User: The target is a hemerythrin-like metal-binding protein from Geobacteraceae.

Target sequence: MPSITWCFDYSVGIPEMDQHNQQFIKLVNIICQQFTQGGVESRSVLLNTLVSLSRFHFKYEERWMAKVGYPELSGHKKEHDVFMNRIVSCAEGDAEDDDQLLQFLLDWTLEHLTLHNPKVKPYASECCG

Starting binder: MSKKKRRKRKKLKKKIKRLERMLDELYEEADDFIDDADDGDDKDVDPVVERRELLEMAREILEKARRINPKNRRVRVLIELIEILMDFLKP

The two are predicted to dock like this:
Amino acid sequence: MPSITWCFDYSVGIPEMDQHNQQFIKLVNIICQQFTQGGVESRSVLLNTLVSLSRFHFKYEERWMAKVGYPELSGHKKEHDVFMNRIVSCAEGDAEDDDQLLQFLLDWTLEHLTLHNPKVKPYASECCG
Amino acid sequence: MSKKKRRKRKKLKKKIKRLERMLDELYEEADDFIDDADDGDDKDVDPVVERRELLEMAREILEKARRINPKNRRVRVLIELIEILMDFLKP
Repeated sequence: MPSITWCFDYSVGIPEMDQHNQQFIKLVNIICQQFTQGGVESRSVLLNTLVSLSRFHFKYEERWMAKVGYPELSGHKKEHDVFMNRIVSCAEGDAEDDDQLLQFLLDWTLEHLTLHNPKVKPYASECCG
Repeated sequence: MSKKKRRKRKKLKKKIKRLERMLDELYEEADDFIDDADDGDDKDVDPVVERRELLEMAREILEKARRINPKNRRVRVLIELIEILMDFLKP
């Protein structure tokens, strides 16, 4: 069963963002476990939780990036929009694409943690708190 | 299994369903509140934090349900979701 384990290397040096990413990972792991085991009784709650956590975290992150002048904000926001469109569509639709959704969640999350977080770290000391 | 224990499980199952509906409604309210904040209006905008007391009440009910039926996966999942939300709201 695929899962993601939080690693110190995923830290961006900002406690609130690190906490958001750790909770995001926990939620992705729960979704993967539940959908793989066919326990979709909680599908709506799981996906709606993912939508809410993601929207809150992305808005928080984007506001912070704008405040510190992060140069790749526009591209980063586009990545967030792609993720949100996919997850909202799945939360509102049928479960026929759950295997594809799980693969997307794992791939997107790992890419976010491994490719994008290192780019954010240099700006962490410029955070207003 | 005793009649009393079966009755308790039935009541808790209904409460769990109500809690799931409440969580869905809370998420919709949180989404609306976050969208308002993104319009550049700087208010007391942390709607999930404002609902923290309700999340703690829900957790207490679910922990009671877990003690009655520790193998209920749905109860365990809901508890984990509430803990995620509450930790997400910590400063």

Model: Every structure and every verdict on binding here comes from a computed prediction of the interface, not from measurement.

User: The first mutant is L23F/E80F/F88Y. Binder L23 grazes target V45, E80 rests on target I30, and F88 sits among target H20, Q23, L53, F56 and H57. What happens?

Model: It is predicted to impair binding, so the starting design remains the template. No reliable pose emerges. All three side chains grow, so crowding is plausible, but none can be singled out.

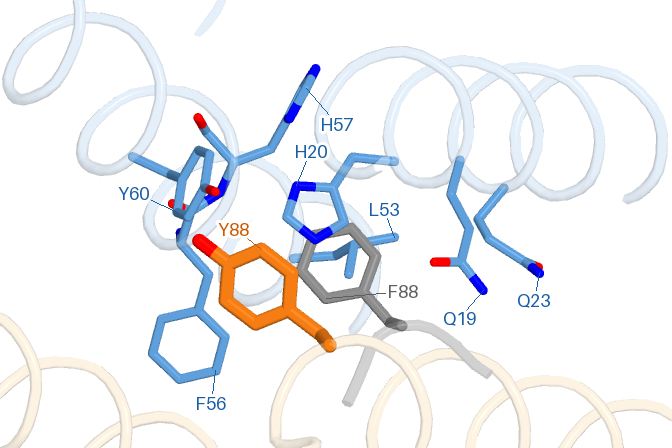
F88Y near target H20, L53, F56 and H57, with the old side chain gray, the new one orange and target residues blue. In every panel, a dashed line is a polar contact in that particular model; the text counts only contacts that most of the models share.

User: What about Y27W/E80Q? Binder Y27 lies against target N48 and T49, hydrogen bonding to T49, and E80 touches target I30.

Model: The pair is predicted to be advantageous and becomes the template. W27 gives up the tyrosine's contacts and settles on target S52, while Q80 stays on I30. A broader ring may cover the surface better, or a neutral amide may suit the nonpolar I30; either could be responsible.

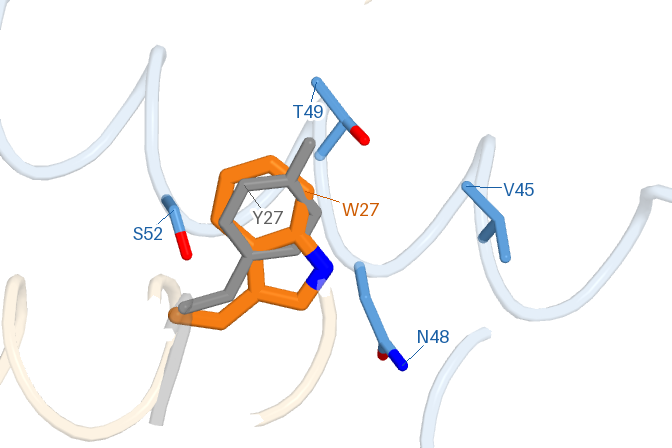
Y27W beside target V45, N48, T49 and S52.

User: And A30H, where the binder's alanine has no lasting contact with the target?

Model: It is predicted to be tolerated, and the template stays. H30 reaches target F56, so there seems to be room, but the extra contact brings no clear gain.

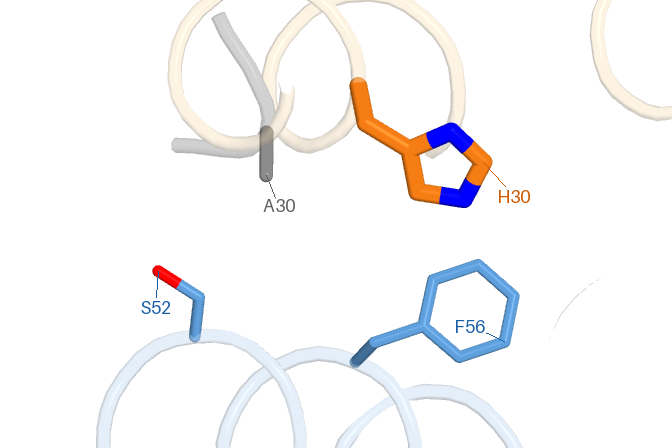
A30H with target S52 and F56.

User: Consider L23S/I34V/F88S/L89P. Binder L23 brushes target V45, I34 and L89 both lean on target F56, and F88 occupies its site around target H20 and L53.

Model: Predicted binding is about unchanged, and the mutant is not kept. S23 loses contact, V34 holds F56, S88 only skims target Q19 and Q23, and P89 meets target E16 and Q19. Binder I84 trades target L27 for I30 and a backbone hydrogen bond to Q23, while W27 and D87 lose packing. This rearrangement may offset the missing ring at 88.

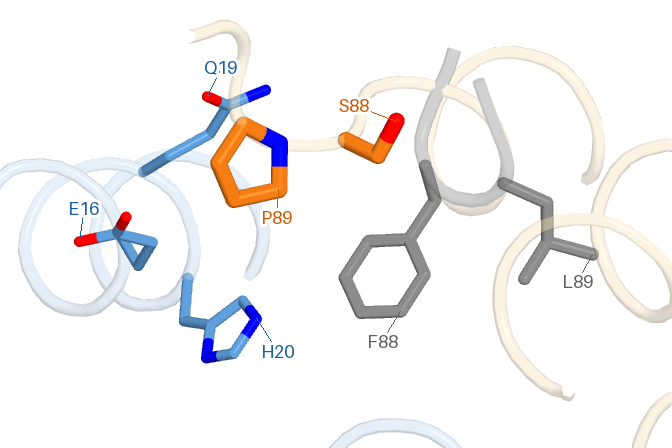
F88S and L89P near target E16, Q19 and H20, with the old binder laid onto the new pose.

User: What does L81N do? Binder L81 nestles against target V45 and L46.

Model: This single mutation is predicted to be severely damaging and is dropped. The binder has no dependable placement. Probably a polar amide cannot replace leucine against two nonpolar side chains, since it would shed water without finding hydrogen-bond partners.

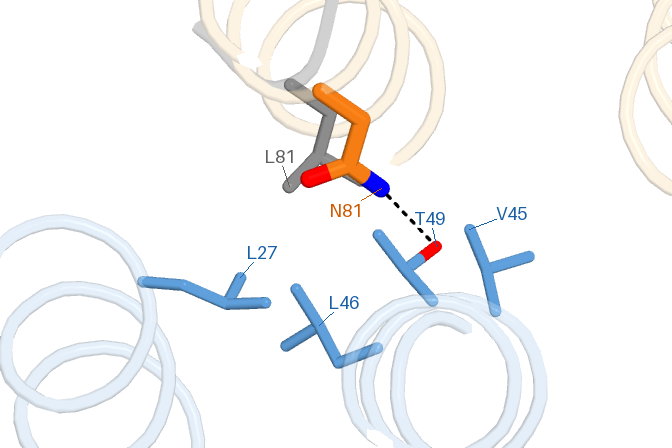
L81N with target L27, V45, L46 and T49.

User: How about R73K/R74H/F88R? Binder R73 hydrogen bonds to target Q34, R74 grazes target E41 and S42, and F88 contacts the target's H20, L53 and F56 cluster.

Model: Binding is predicted to be strongly impaired, with no trustworthy pose, so the template stands. A charge in the largely nonpolar site at 88 is a likely cost, though the other mutations may contribute.

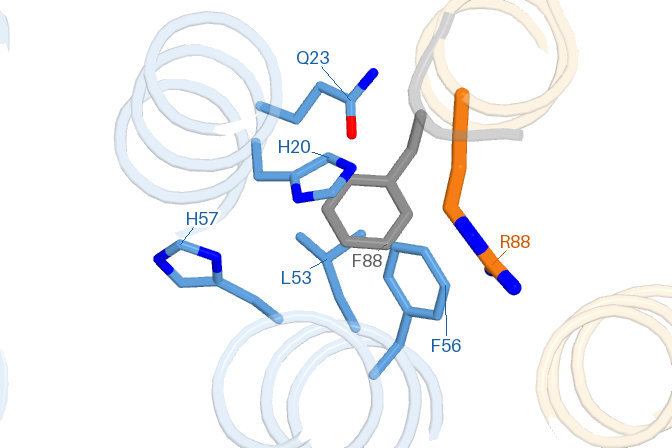
F88R among target H20, Q23, L53, F56 and H57.

User: Take I84N/F88N. Binder I84 lies on target K26 and L27, next to the site F88 fills.

Model: The prediction is again heavily damaging, and neither mutation is kept. The complex is left uncertain. Two neighboring hydrophobic contacts turn polar together; since serine at 88 appears in a tolerated mutant, losing I84 may be the larger problem.

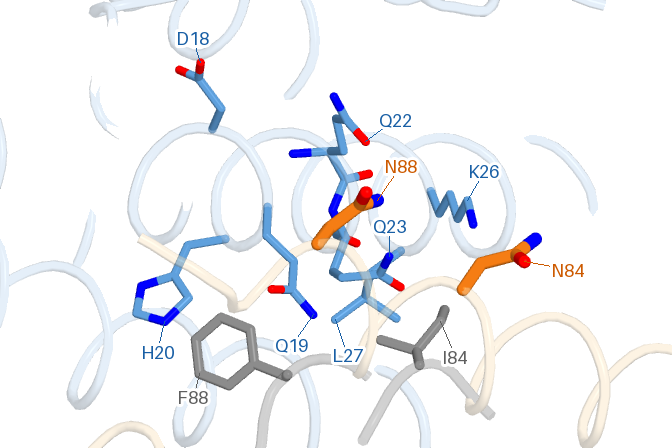
F88N and I84N near target H20, Q23, K26 and L27, laid onto the earlier pose.

User: What of L85N/K90M? Binder L85 touches target L53, and K90 only brushes target Q19.

Model: These are predicted to be tolerated, leaving the template as it is. N85 leaves L53 and skims target T49, while M90 remains marginal at Q19. Leucine apparently matters less at 85 than at 81.

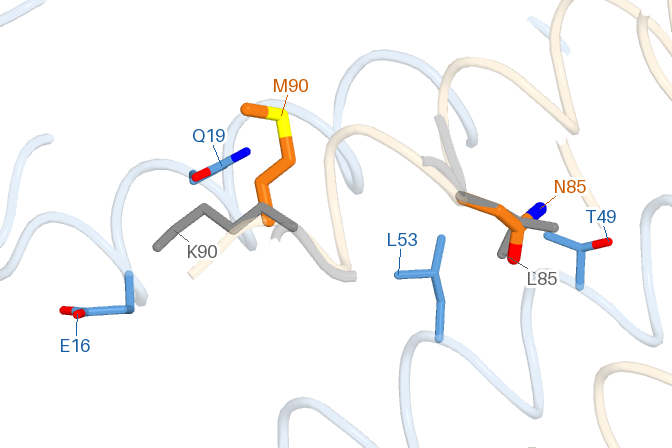
L85N and K90M with target E16, Q19, T49 and L53.

User: And F33Y/D38Q/F88Q/K90R? Binder F33 rests on target F56, D38 forms a salt bridge with target R63, F88 sits by target H20 and L53, and K90 grazes target Q19.

Model: The combination is predicted to impair binding and is set aside. Its pose is unresolved. Removing the charge pair and adding polarity near F56 could both hurt.

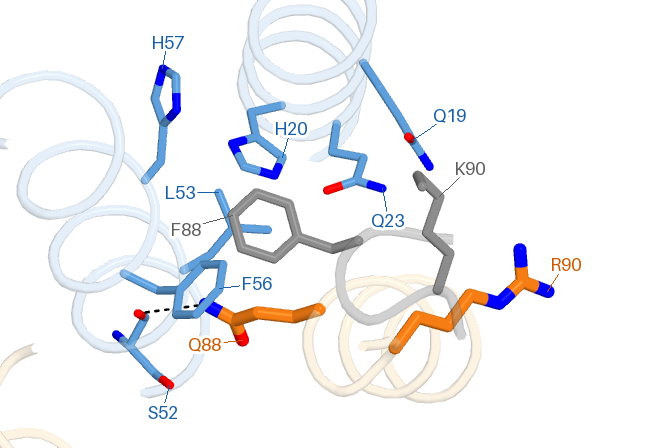
F88Q and K90R near target Q19, H20, L53 and F56.

User: Now D31F/V77I/D87R. Binder D31 packs and forms a salt bridge with target R55, and V77 touches target Q34 and L46. D87 lies on target Q23, with a backbone hydrogen bond to target Q19.

Model: This mutant is predicted to improve binding and takes over as the template. F31 lies against R55 without the salt bridge, and I77 adds target S42. R87 keeps both contacts, though it nears the like-charged target K26. A ring against arginine and a slightly larger aliphatic group may fit better, but the credit cannot be divided.

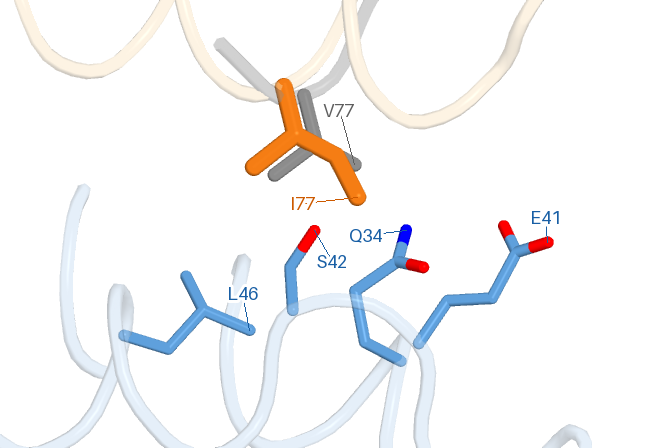
V77I with target Q34, E41, S42 and L46.

User: What about F31Y/I34V/Q80V/L81Y? In the binder, F31 touches target R55, I34 target F56 and K59, Q80 target I30, and L81 target L46 and T49.

Model: It is predicted to be very damaging and is discarded. No credible pose is found. Tyrosine may be too bulky and polar for 81, a position already sensitive to asparagine, although three other mutations cloud that reading.

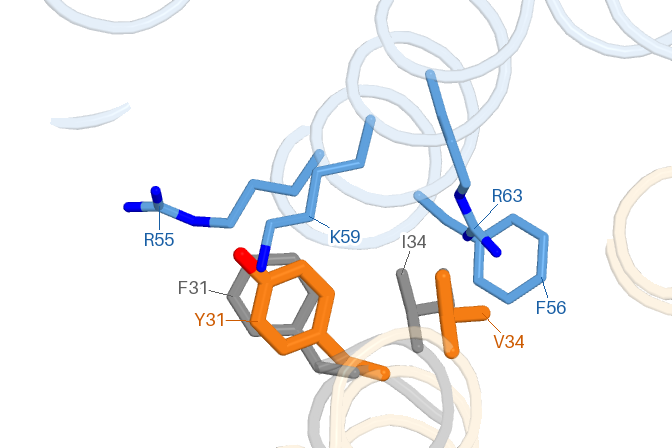
F31Y and I34V near target R55, F56, K59 and R63, laid onto the earlier pose.

User: How does I34L/F88H/L89V fare? All three original binder residues touch target F56; I34 also meets target K59, and F88 target H20, Q23, L53 and H57.

Model: A large impairment of binding is predicted, with no settled pose, and the template is retained. The more polar histidine may suit this site poorly, and valine is a weak helix former, but neither is tested alone.

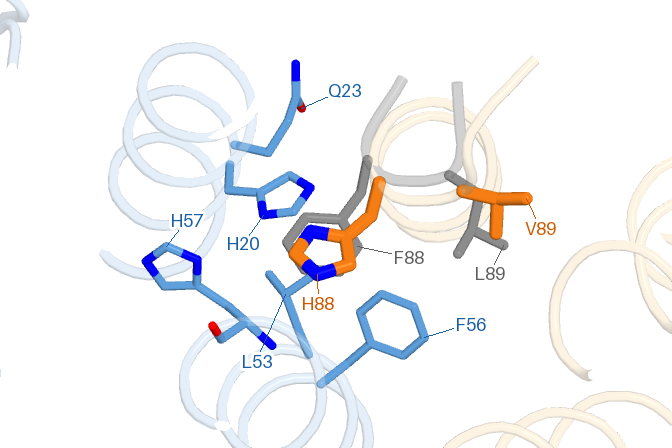
F88H and L89V by target H20, Q23, L53, F56 and H57.

User: And I34V/R73V/Q80L/I84Q? Binder I34 contacts target F56 and K59, R73 hydrogen bonds to target Q37, Q80 touches target I30, and I84 covers target K26 and L27.

Model: These are predicted to be highly damaging together and go no further. The binder cannot be placed with confidence. A polar residue at 84 is again a suspect, as is the loss of R73's hydrogen-bonding group.

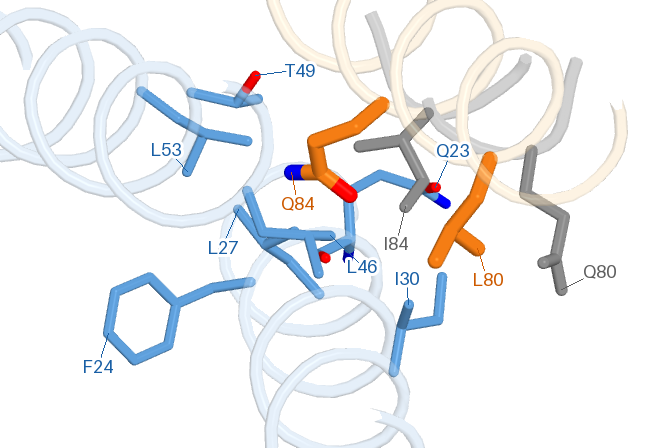
I84Q and Q80L near target Q23, L27, I30 and L46, laid onto the earlier pose.

User: Consider W27D/F31V/R74K/I84A. Binder W27 now spans target S52, L53 and F56, and F31 rests on target R55. R74 skims target E41, S42 and V45, and I84 lies on target K26 and L27.

Model: Binding is predicted to be sharply impaired, so the template holds. There is no reliable complex to inspect, but shrinking three hydrophobic side chains probably strips packing from both contacting helices.

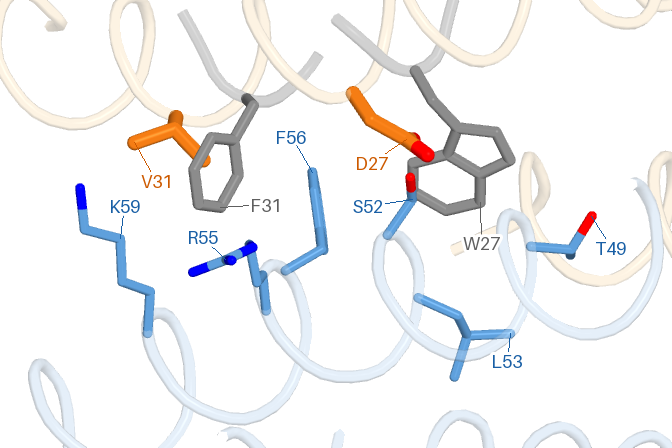
W27D and F31V near target S52, L53, R55 and F56, laid onto the earlier pose.

User: What about I34L/D42P/F88M/P91V? Binder I34 touches target F56 and K59, and F88 target H20, Q23, L53, F56 and H57. Its loop residues D42 and P91 make no stable contact.

Model: The set is predicted to be advantageous and is the new template. L34 adds target Y60 and R63, with a backbone hydrogen bond to R63. M88 keeps all the ring's partners except H57, and P42 and V91 stay clear. Binder E28 gains a salt bridge to target R55, F31 reaches target K59 and K90 meets target E16, while R87 loses its hydrogen bond.

Flexible, nonpolar methionine may fit its site well. I34L also appears with F88H/L89V, so its effect seems to depend on its companions.

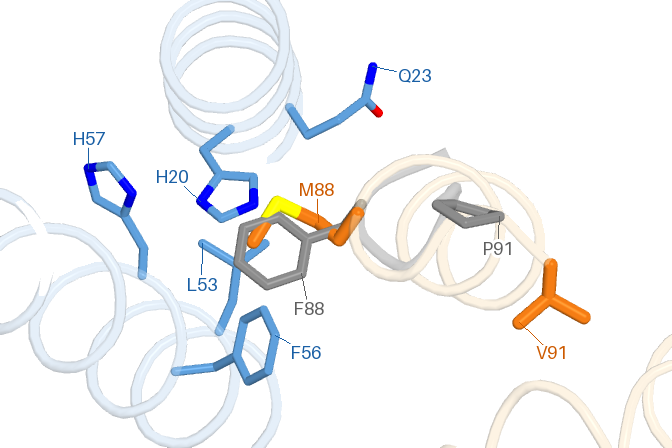
F88M and P91V with target H20, Q23, L53, F56 and H57.

User: And E50M? Binder E50 is on the second helix, with no persistent target contact.

Model: It is predicted to improve binding greatly and is carried into the template. M50 makes no steady contact either. Binder D38 now packs against target K59, V91 replaces K90 at target E16, the E28 salt bridge disappears, and R87 is no longer close to target K26. These shifts do not readily explain so large a gain; an effect on the binder's own fold is possible.

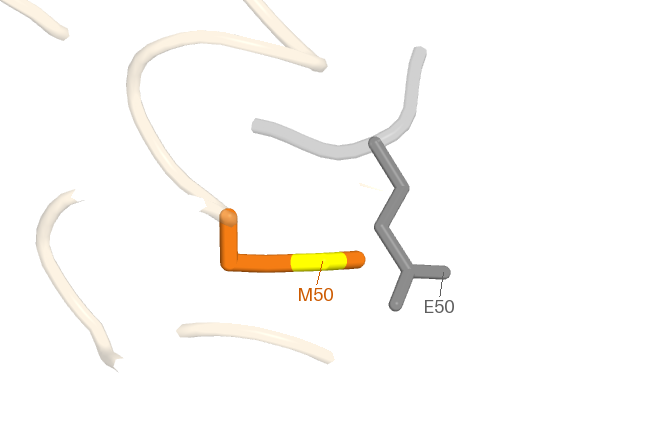
E50M, with the old binder laid onto the new pose and no target residue close enough to draw.

User: What about R51Y? Binder R51, on the same helix, also lacks a lasting target contact.

Model: It is predicted to be severely damaging and is not adopted. Y51 stays off the target. Binder D38 gains a salt bridge to target R63 and M88 a backbone hydrogen bond to target H20, but I77, L81 and V91 lose target S42, V45 and E16, respectively. The cause is unclear, though the helices may sit differently.

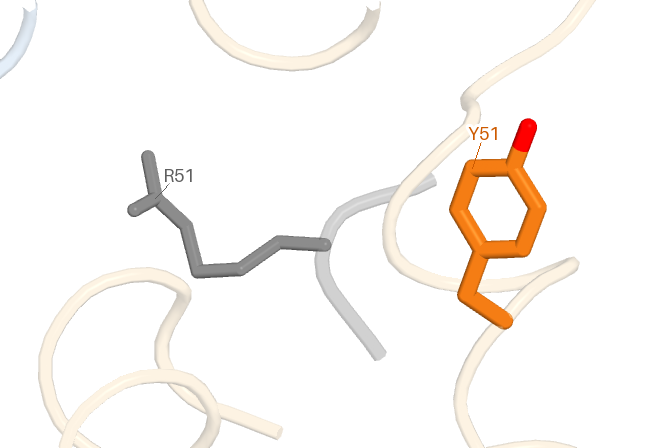
R51Y, with the old binder laid onto the new pose and no target residue within drawing range.

User: And R87N, where the binder's arginine rests on target Q23?

Model: It is predicted to be tolerated, so the template keeps R87. N87 holds Q23 and restores the backbone hydrogen bond to target Q19. The positive charge seems dispensable.

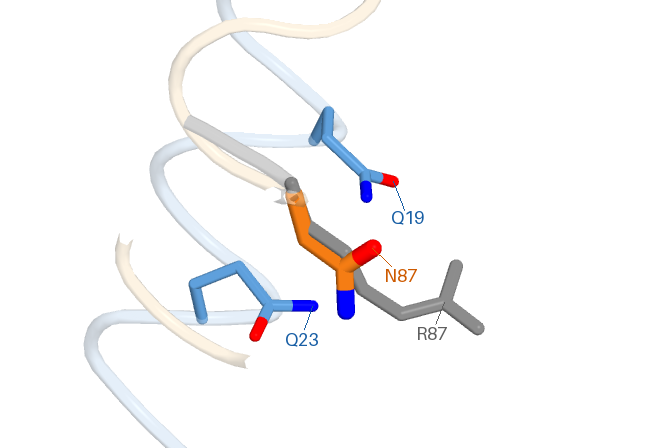
R87N with target Q19 and Q23.

User: Which design is best overall?

Model: The template carrying Y27W/D31F/I34L/D42P/E50M/V77I/E80Q/D87R/F88M/P91V. It has a confidently modelled interface and is predicted to bind far better than the start.

Final binder: MSKKKRRKRKKLKKKIKRLERMLDELWEEAFDFLDDADDGDPKDVDPVVMRRELLEMAREILEKARRINPKNRRVRILIQLIEILMRMLKV

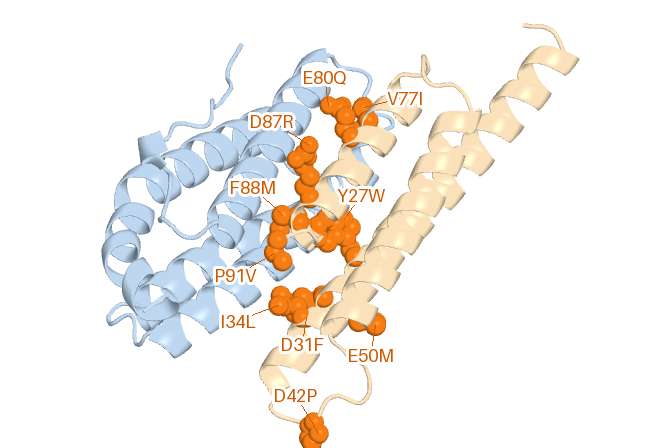
The final complex, with the target pale blue, the binder pale orange and side chains that differ from the start as orange spheres.

User: What does this target want from a binder?

Model: The predictions favor hydrophobic packing from two helices. On the binder's third helix, leucine at 81 against target V45, L46 and T49 has the clearest support. They also favor isoleucine at 77 by target L46, isoleucine at 84 on target K26 and L27, and methionine at 88 among target H20, Q23, L53 and F56.

On the first helix, they favor tryptophan at 27 over target S52, L53 and F56, phenylalanine at 31 along target R55 and K59, and leucine at 34 by target F56 and Y60. Most of these preferences come from combined mutations.

Polar contacts complete the modelled interface: binder D35 and D38 pair with target K59, D24 hydrogen bonds to target N48, and R73 to target Q37. Binder positions 30, 85, 87 and 90 look more forgiving.

The predictions argue against polar residues at 81, polar or small ones at 84, and trimming several large side chains together. Polar residues at 88 are risky, with serine tolerated only in a rearranged interface. Positions off the interface matter too: methionine at 50 is strongly favored, and tyrosine at 51 is one to avoid.